Substitutions in an antibody Fv modelled against ribosomal protein uL29

The target is large ribosomal subunit protein uL29 from Chloroflexota: MRAKEVREMSLEKAEETLEDAREAFFKLRFQFATGQLPDTSKLRTARREIARIATVVREMERAQEVSK

The starting Fv, numbered sequentially along each chain, is: VH: QVQLQESGAEVMKPGASVKISCKATGYSITDKIMEWMKQRPGGGLEYIGEIRPGKSGAYYNEKFKGKATFTADTSSNTAYMQLSSLTSEDSAVYYCARDTFRDDYWGQGTTLTVSS VL: DIELTQSPATLSVTPGDSVSLSCRASQSVDFLVHWYQQKSHEPPRLLIKYADILLSGIPSRFSGSGSGTDFTLSINSVETEDFGMYFCGQESLLNFTFGGGTKLEIK

This is the structural model for those sequences.
Amino acid sequence: MRAKEVREMSLEKAEETLEDAREAFFKLRFQFATGQLPDTSKLRTARREIARIATVVREMERAQEVSK
Amino acid sequence: QVQLQESGAEVMKPGASVKISCKATGYSITDKIMEWMKQRPGGGLEYIGEIRPGKSGAYYNEKFKGKATFTADTSSNTAYMQLSSLTSEDSAVYYCARDTFRDDYWGQGTTLTVSS
Amino acid sequence: DIELTQSPATLSVTPGDSVSLSCRASQSVDFLVHWYQQKSHEPPRLLIKYADILLSGIPSRFSGSGSGTDFTLSINSVETEDFGMYFCGQESLLNFTFGGGTKLEIK
Repeated sequence: MRAKEVREMSLEKAEETLEDAREAFFKLRFQFATGQLPDTSKLRTARREIARIATVVREMERAQEVSK
Repeated sequence: QVQLQESGAEVMKPGASVKISCKATGYSITDKIMEWMKQRPGGGLEYIGEIRPGKSGAYYNEKFKGKATFTADTSSNTAYMQLSSLTSEDSAVYYCARDTFRDDYWGQGTTLTVSS
Repeated sequence: DIELTQSPATLSVTPGDSVSLSCRASQSVDFLVHWYQQKSHEPPRLLIKYADILLSGIPSRFSGSGSGTDFTLSINSVETEDFGMYFCGQESLLNFTFGGGTKLEIK
């Protein structure tokens, strides 16, 4: 998911998206630990997805605090 | 509000097993990942692993594979960690925590003492 | 596993001083580093997530910075309630790992 797509969301939706990304990363780590993950590059991709979404959530939180 | 209540302190003999409980209130344990942590006196935190109750199983740090086993009872909203074949190296405070990288919900800690 | 090295091990300061605590990773962890405070007989408390995102309710005198392998927790004008242990933790690889901690104590 691209950062600009996340910026178009509400903060609530962006936080839900971050939680979904963390859940996806958990699933991949479980698959890896049980020998059920043939493409291990997915672990790094999922980790970077989390970081990307978290960066945008932080930007949105700062923007909301200023507008209050 | 969200609260994690762990079972009380335990004093155990080497070779025994112990089961630590973590009862959640304020949310369903099936909604969030739960982590388990170990902290020996004067030491830093050590990650044991995590579970998503009611969904995909559990992930264990290799150091604790065979030592720790995670289970959950969704009807009582309670997670469990069993530690087997106890040694003095298992003497520590054990925490359950919910989503430690976003939320600030930790159990109060369970002190385990394994004495020879 | 990724090793996190915190320095200094102990930092003795007077209230009002500003301080920086270091956390260095044995390999890149991108931004996936978090900072915790722990006071005696309490569980850890999350202060900062993803290197620089301050949690709600944490005083603005706390801030985080860094990426890759070098991370810093800064406390601008230390207050008496800030004394205690500080840990960094990372979630970049399969196993989460934590640093050994920095003790912030009154001089």

No experiment stands behind the structures or binding outcomes described here; all are computed predictions.

Introduced together, VH R52S and VL F96R leave predicted affinity about the same, so the starting Fv remains the parent, the best design so far. VH Ser52 keeps the arginine's contact with target Phe26 but loses its salt bridge to target Glu23, which pairs with VH Lys55 instead. VL Arg96 gives up the phenylalanine's contact with target Arg29. The neighbouring lysine may be making up for some of the loss.

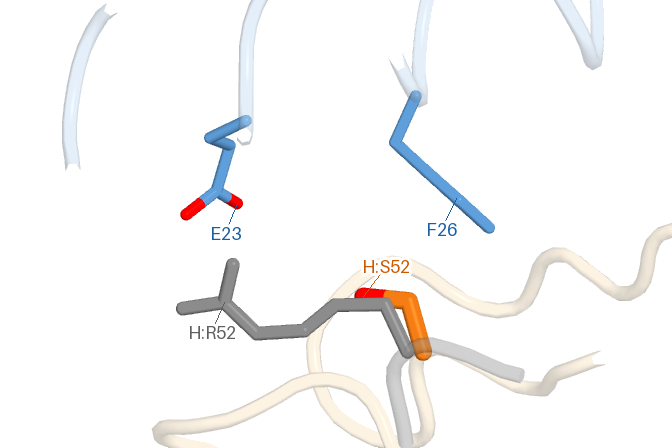
VH R52S beside target Glu23 and Phe26, with the old side chain in gray, the new one in orange and target residues in blue. The close-ups each come from a single predicted structure, whose polar contacts are dashed; the discussion ignores those that don't recur across predictions.

The combination of VH G57I and VL L32V seems to hurt predicted binding and is dropped. In the parent, VH Gly57 only grazes target Phe26 and Phe30, while VL Leu32 rests against target Arg47, Ile50 and Ala51. A shorter valine might fill that site less well, but the variant cannot be placed reliably on the target, so the cause is uncertain.

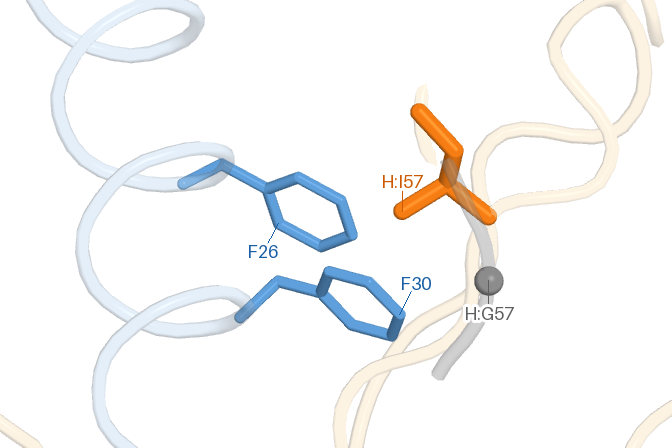
VH G57I with target Phe26 and Phe30.

The effect of VH G57E with VH T100Y on predicted binding is positive, and this variant becomes the parent. Where glycine offered almost nothing, VH Glu57 lies against target Phe26, Lys27 and Phe30 and forms a salt bridge with the lysine. Glutamate suits such a site, with methylene groups for the rings and a carboxylate for the charge. VH position 100 has no lasting target contact before or after, so the glutamate is the likelier contributor, though neither substitution is tested alone.

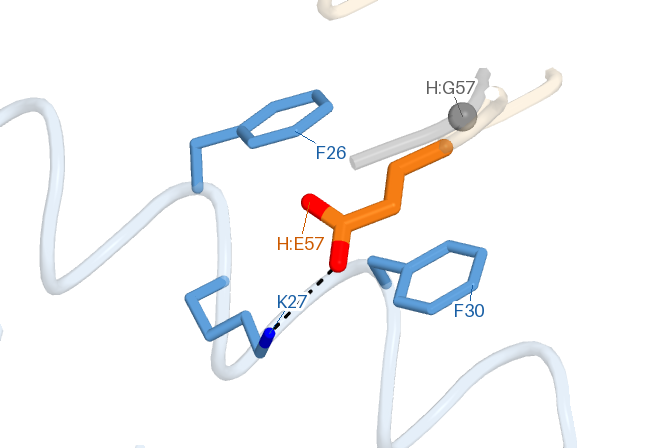
VH G57E with target Phe26, Lys27 and Phe30.

VH I33L presumably makes the binder superior to the parent in modelled affinity, and it is carried forward. Both side chains, in CDR-H1, touch target Glu23 and Phe26. Elsewhere, VL Leu32 regains a contact with target Ala51 that lapsed in the previous variant, and VL Asp30 loses its salt bridge to target Arg47. Leucine's different branching may fit better, but the contacts do not clearly explain the gain.

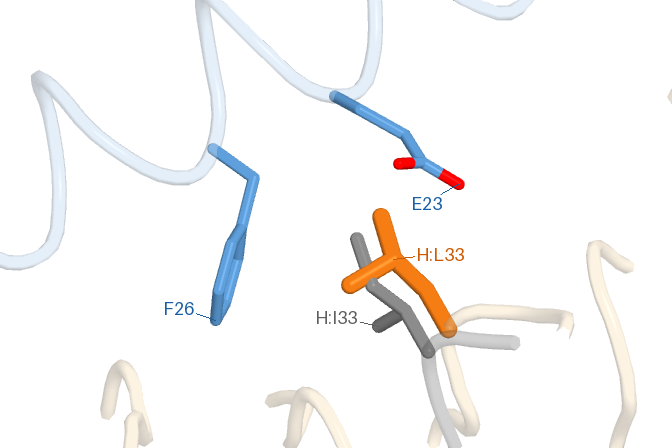
VH I33L with target Glu23 and Phe26.

For VH E50N with VL D52W, the predicted verdict is a severely impaired binder, and both are discarded. In the parent, VH Glu50 touches target Phe26 and pairs with target Arg29, while VL Asp52 pairs with target Arg58. The variant has no dependable modelled placement. Removing acidic partners from these arginines is a plausible cause, as is the bulk of tryptophan.

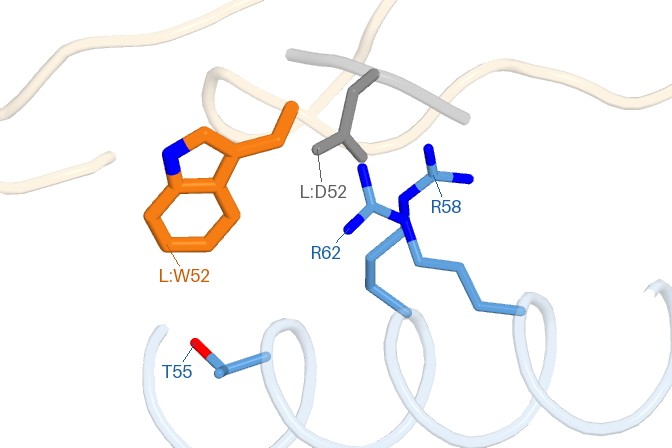
VL D52W with target Thr55, Arg58 and Arg62.

On its own, VH A58Y gives a computed affinity that is essentially conserved, and the parent stays. The CDR-H2 alanine only skims target Phe26 and Phe30, whereas tyrosine settles against Phe30. An added aromatic contact is evidently not always enough to improve a design.

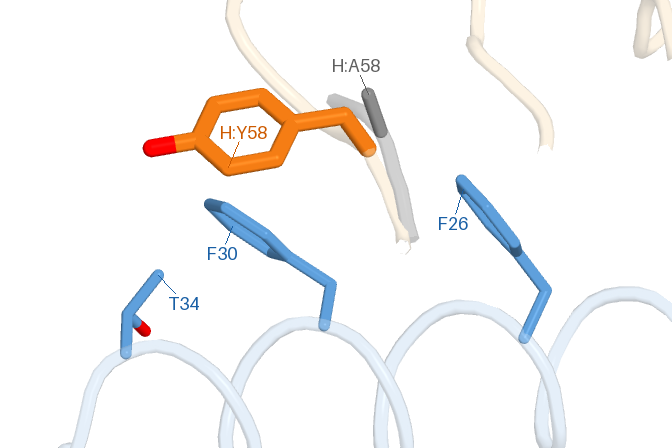
VH A58Y with target Phe26, Phe30 and Thr34.

Pairing VH F101H with VL L93G seems to help predicted binding, and both enter the parent. In CDR-H3, VH His101 keeps the phenylalanine's contact with target Arg22 and adds a hydrogen bond, something a ring without nitrogen cannot readily offer. VL position 93 is only marginally in touch with the target as either leucine or glycine. The hydrogen bond may contribute, but so might a more flexible CDR-L3.

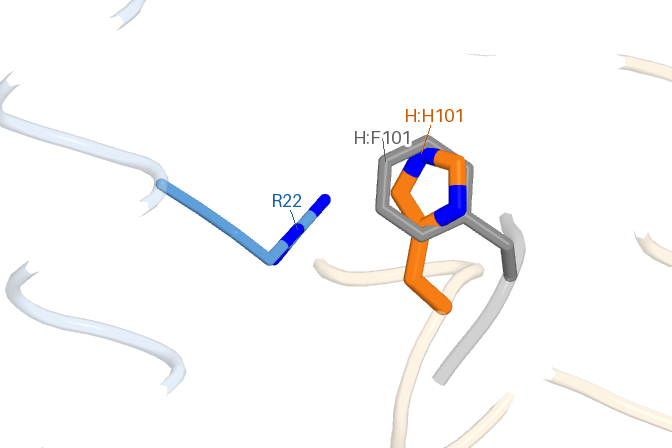
VH F101H with target Arg22.

The predicted effect of VH R52L with VH D99V is neutral, so neither is kept. VH Leu52 still touches target Glu23 and Phe26, without the salt bridge. VH Val99 trades the aspartate's salt bridge to target Arg22 for a backbone hydrogen bond, and removes a negative charge that sat close to target Glu19. Lost attraction and relieved repulsion may roughly cancel.

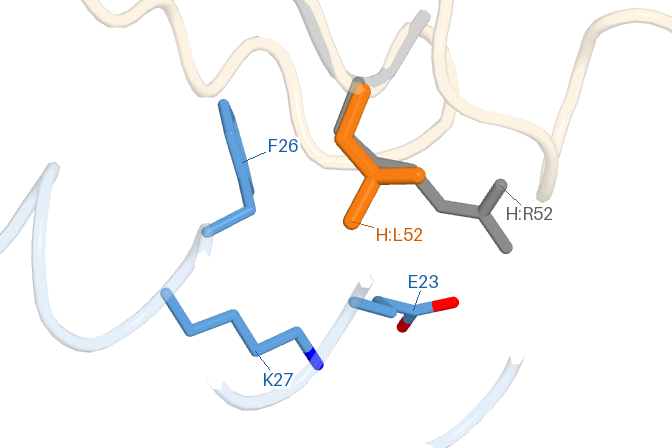
VH R52L with target Glu23, Phe26 and Lys27.

Together, VL D30L and VL F31N are expected to bind better than the parent, and this variant takes its place. VL Asp30 had come to do little more than brush target Ala51; leucine lies against target Arg47, Arg48 and Ala51, making use of the arginines' aliphatic stems. VL Asn31 exchanges the phenylalanine's contacts with target Ala54, Thr55 and Arg58 for hydrogen bonds to Thr55 and the Ala51 backbone.

Salt bridges also rearrange. Target Arg22 switches from VH Asp99 to VH Glu35 and VH Glu50, VH Arg102 gains target Glu61, and VL Asp52 loses its ionic pairing with target Arg58. The benefit may therefore extend beyond CDR-L1.

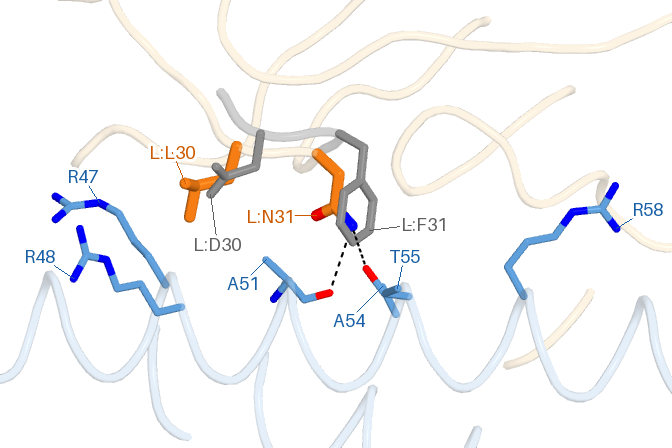
VL D30L and VL F31N with target Arg47, Arg48, Ala51, Ala54, Thr55 and Arg58.

The VH K32R and VH R52S variant comes out as an equivalent binder in the predictions and is set aside. VH Lys32 paired with target Glu19, whereas arginine reaches target Glu16 and Glu23. VH Ser52 again keeps Phe26 and releases Glu23. This acidic stretch of helix appears to accept positive charge in more than one arrangement.

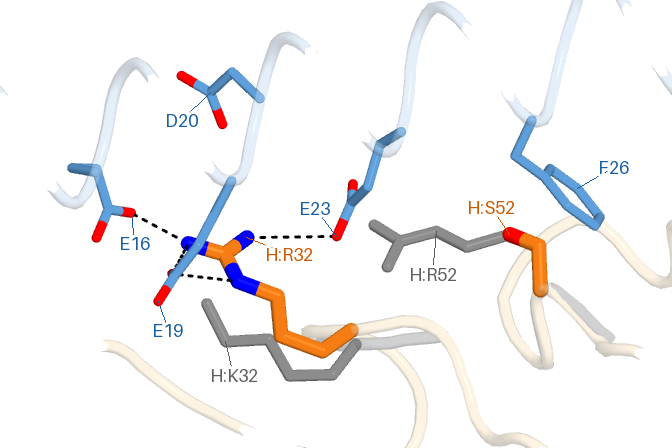
VH K32R and VH R52S with target Glu16, Glu19, Glu23 and Phe26.

With VH A58G and VL I53H, predicted affinity is largely conserved, and the parent is unchanged. VH position 58 stays at the fringe of the interface. VL Ile53 nestled against target Ala54, Val57 and Arg58, while histidine makes only glancing contacts. Target Arg22 returns from VH Glu35 and VH Glu50 to VH Asp99. The contacts do not show why the looser fit costs so little.

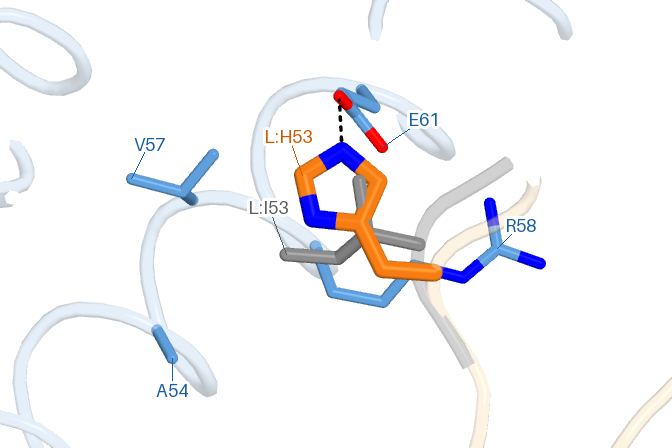
VL I53H with target Ala54, Val57, Arg58 and Glu61.

Combining VL L32R and VL Y50W seems to hurt modelled binding badly, and the variant is rejected. VL Arg32 keeps target Arg47 and Ile50 but exchanges Ala51 for Phe25. VL Trp50 retains the tyrosine's contacts with target Leu18, Ile50 and Ala54 and adds Arg22. However, the Fv shifts on the target, breaking the salt bridges from VH Glu50 to Arg22 and from VH Arg102 to target Glu15. The larger side chains may crowd this surface.

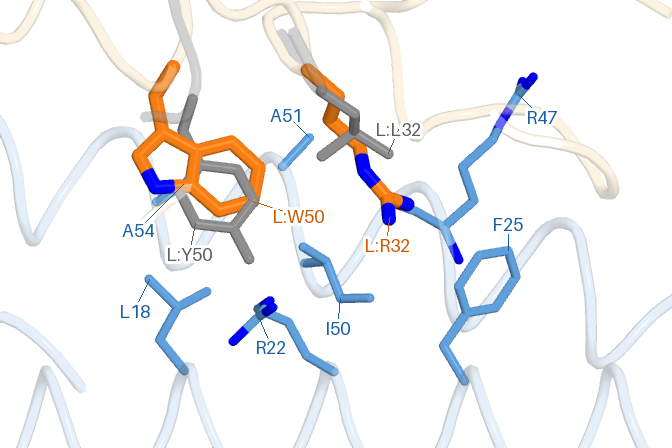
VL L32R and VL Y50W with target Leu18, Arg22, Phe25, Arg47, Ile50, Ala51 and Ala54.

The effect of VL Y50R alone on predicted binding is strongly negative, so tyrosine stays. Arginine keeps target Ala54 but loses Leu18 and Ile50, and it brings a positive charge close to target Arg22, which parts from VH Glu35 and VH Glu50. This single substitution shows that the CDR-L2 position matters, probably because tyrosine covers a hydrophobic patch without disturbing the neighbouring charges.

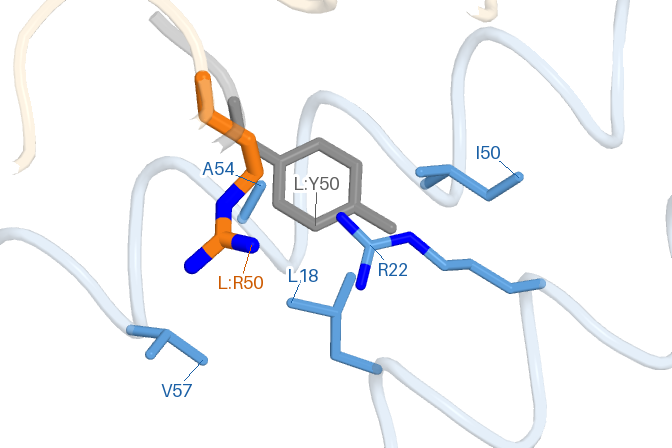
VL Y50R with target Leu18, Arg22, Ile50, Ala54 and Val57.

VH L33K with VH E35D presumably leaves the binder inferior to the parent in computed affinity, and neither is adopted. VH Lys33 keeps the leucine's contact with target Phe26 and forms a salt bridge with target Glu23, but it sits near the like charge of target Arg22. The shorter VH Asp35 no longer reaches that arginine, and VH Glu50 loses it too. The new ion pair apparently cannot offset this disruption.

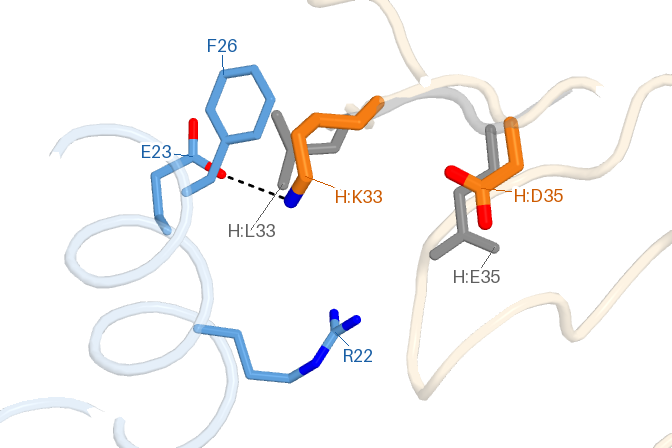
VH L33K and VH E35D with target Arg22, Glu23 and Phe26.

The prediction for VH I51W with VL Y50A is a greatly impaired binder, and the parent is retained. VH Ile51 was scarcely in contact with target Phe26, and tryptophan finds no stable partner, while VH Arg52 and VH Glu57 lose their hold on that ring. VL Ala50 abandons target Leu18, Ile50 and Ala54. Losing the tyrosine is a likely cause, though the tryptophan may also distort CDR-H2.

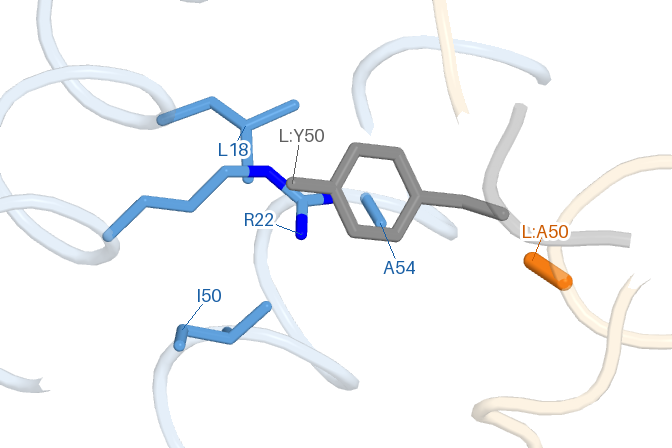
VL Y50A with target Leu18, Arg22, Ile50 and Ala54.

Introduced as a pair, VH Y59W and VH R102S give a predicted affinity that is compromised, and they are not kept. VH Trp59 retains the tyrosine's contacts with target Phe26 and Arg29 but loses Ala33. VH Ser102 makes a hydrogen bond to target Glu19 in place of the arginine's salt bridges to target Glu15 and Glu61. Framework residue VH Tyr47 also loses its hydrogen bond to Arg29. Either substitution could be responsible.

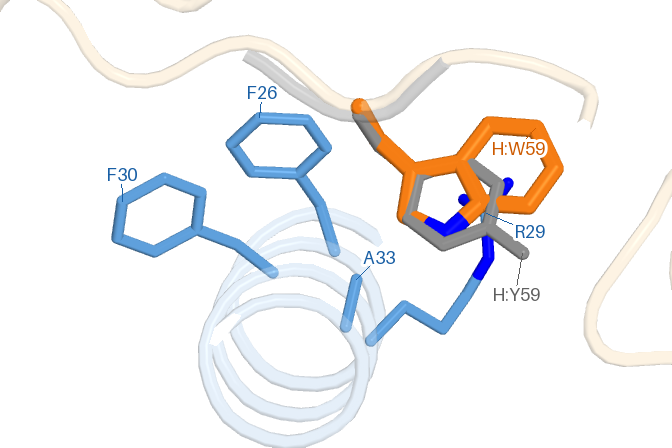
VH Y59W with target Phe26, Arg29, Phe30 and Ala33.

The best design carries VH I33L, G57E, T100Y and F101H with VL D30L, F31N and L93G. It has a confidently modelled interface and is predicted to bind far better than the starting Fv.

Its sequence is: VH: QVQLQESGAEVMKPGASVKISCKATGYSITDKLMEWMKQRPGGGLEYIGEIRPGKSEAYYNEKFKGKATFTADTSSNTAYMQLSSLTSEDSAVYYCARDYHRDDYWGQGTTLTVSS VL: DIELTQSPATLSVTPGDSVSLSCRASQSVLNLVHWYQQKSHEPPRLLIKYADILLSGIPSRFSGSGSGTDFTLSINSVETEDFGMYFCGQESGLNFTFGGGTKLEIK

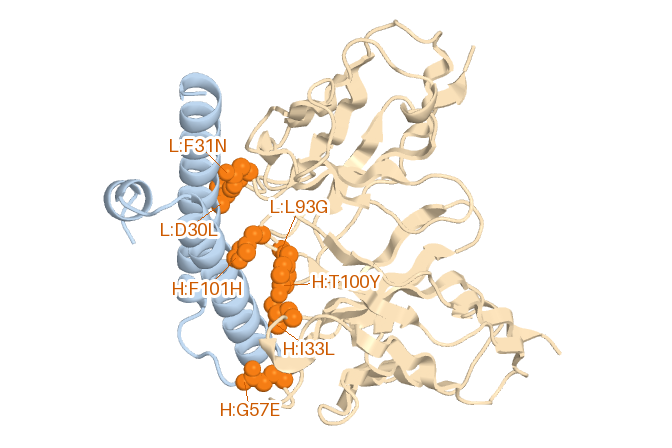
The final complex, with the target in pale blue, the Fv in pale orange and side chains that differ from the start as orange spheres.

The predictions favor a binder that covers the hydrophobic patches on this target's helices and matches the charges around them. The clearest preference is for tyrosine at VL 50, over target Leu18, Ile50 and Ala54. Nearby, the favored design has leucines at VL 30 and 32 against target Arg47 and Ala51, and a small hydrogen-bonding side chain at VL 31. Target Phe26 is covered by VH Leu33, VH Tyr59 and VH Glu57, the last also pairing with target Lys27.

Target Arg22 and Arg29 call for acidic partners, supplied by VH Glu50 and, for Arg22, by VH Glu35 and VL Glu91. Target Glu15, Glu19 and Glu61 are met by basic side chains at VH 32 and 102. VH 52 and 58 appear tolerant. The predictions argue against extra positive charge beside target Arg22, against replacing VL Tyr50, and against adding bulk or new contacts at the expense of the surrounding salt bridges.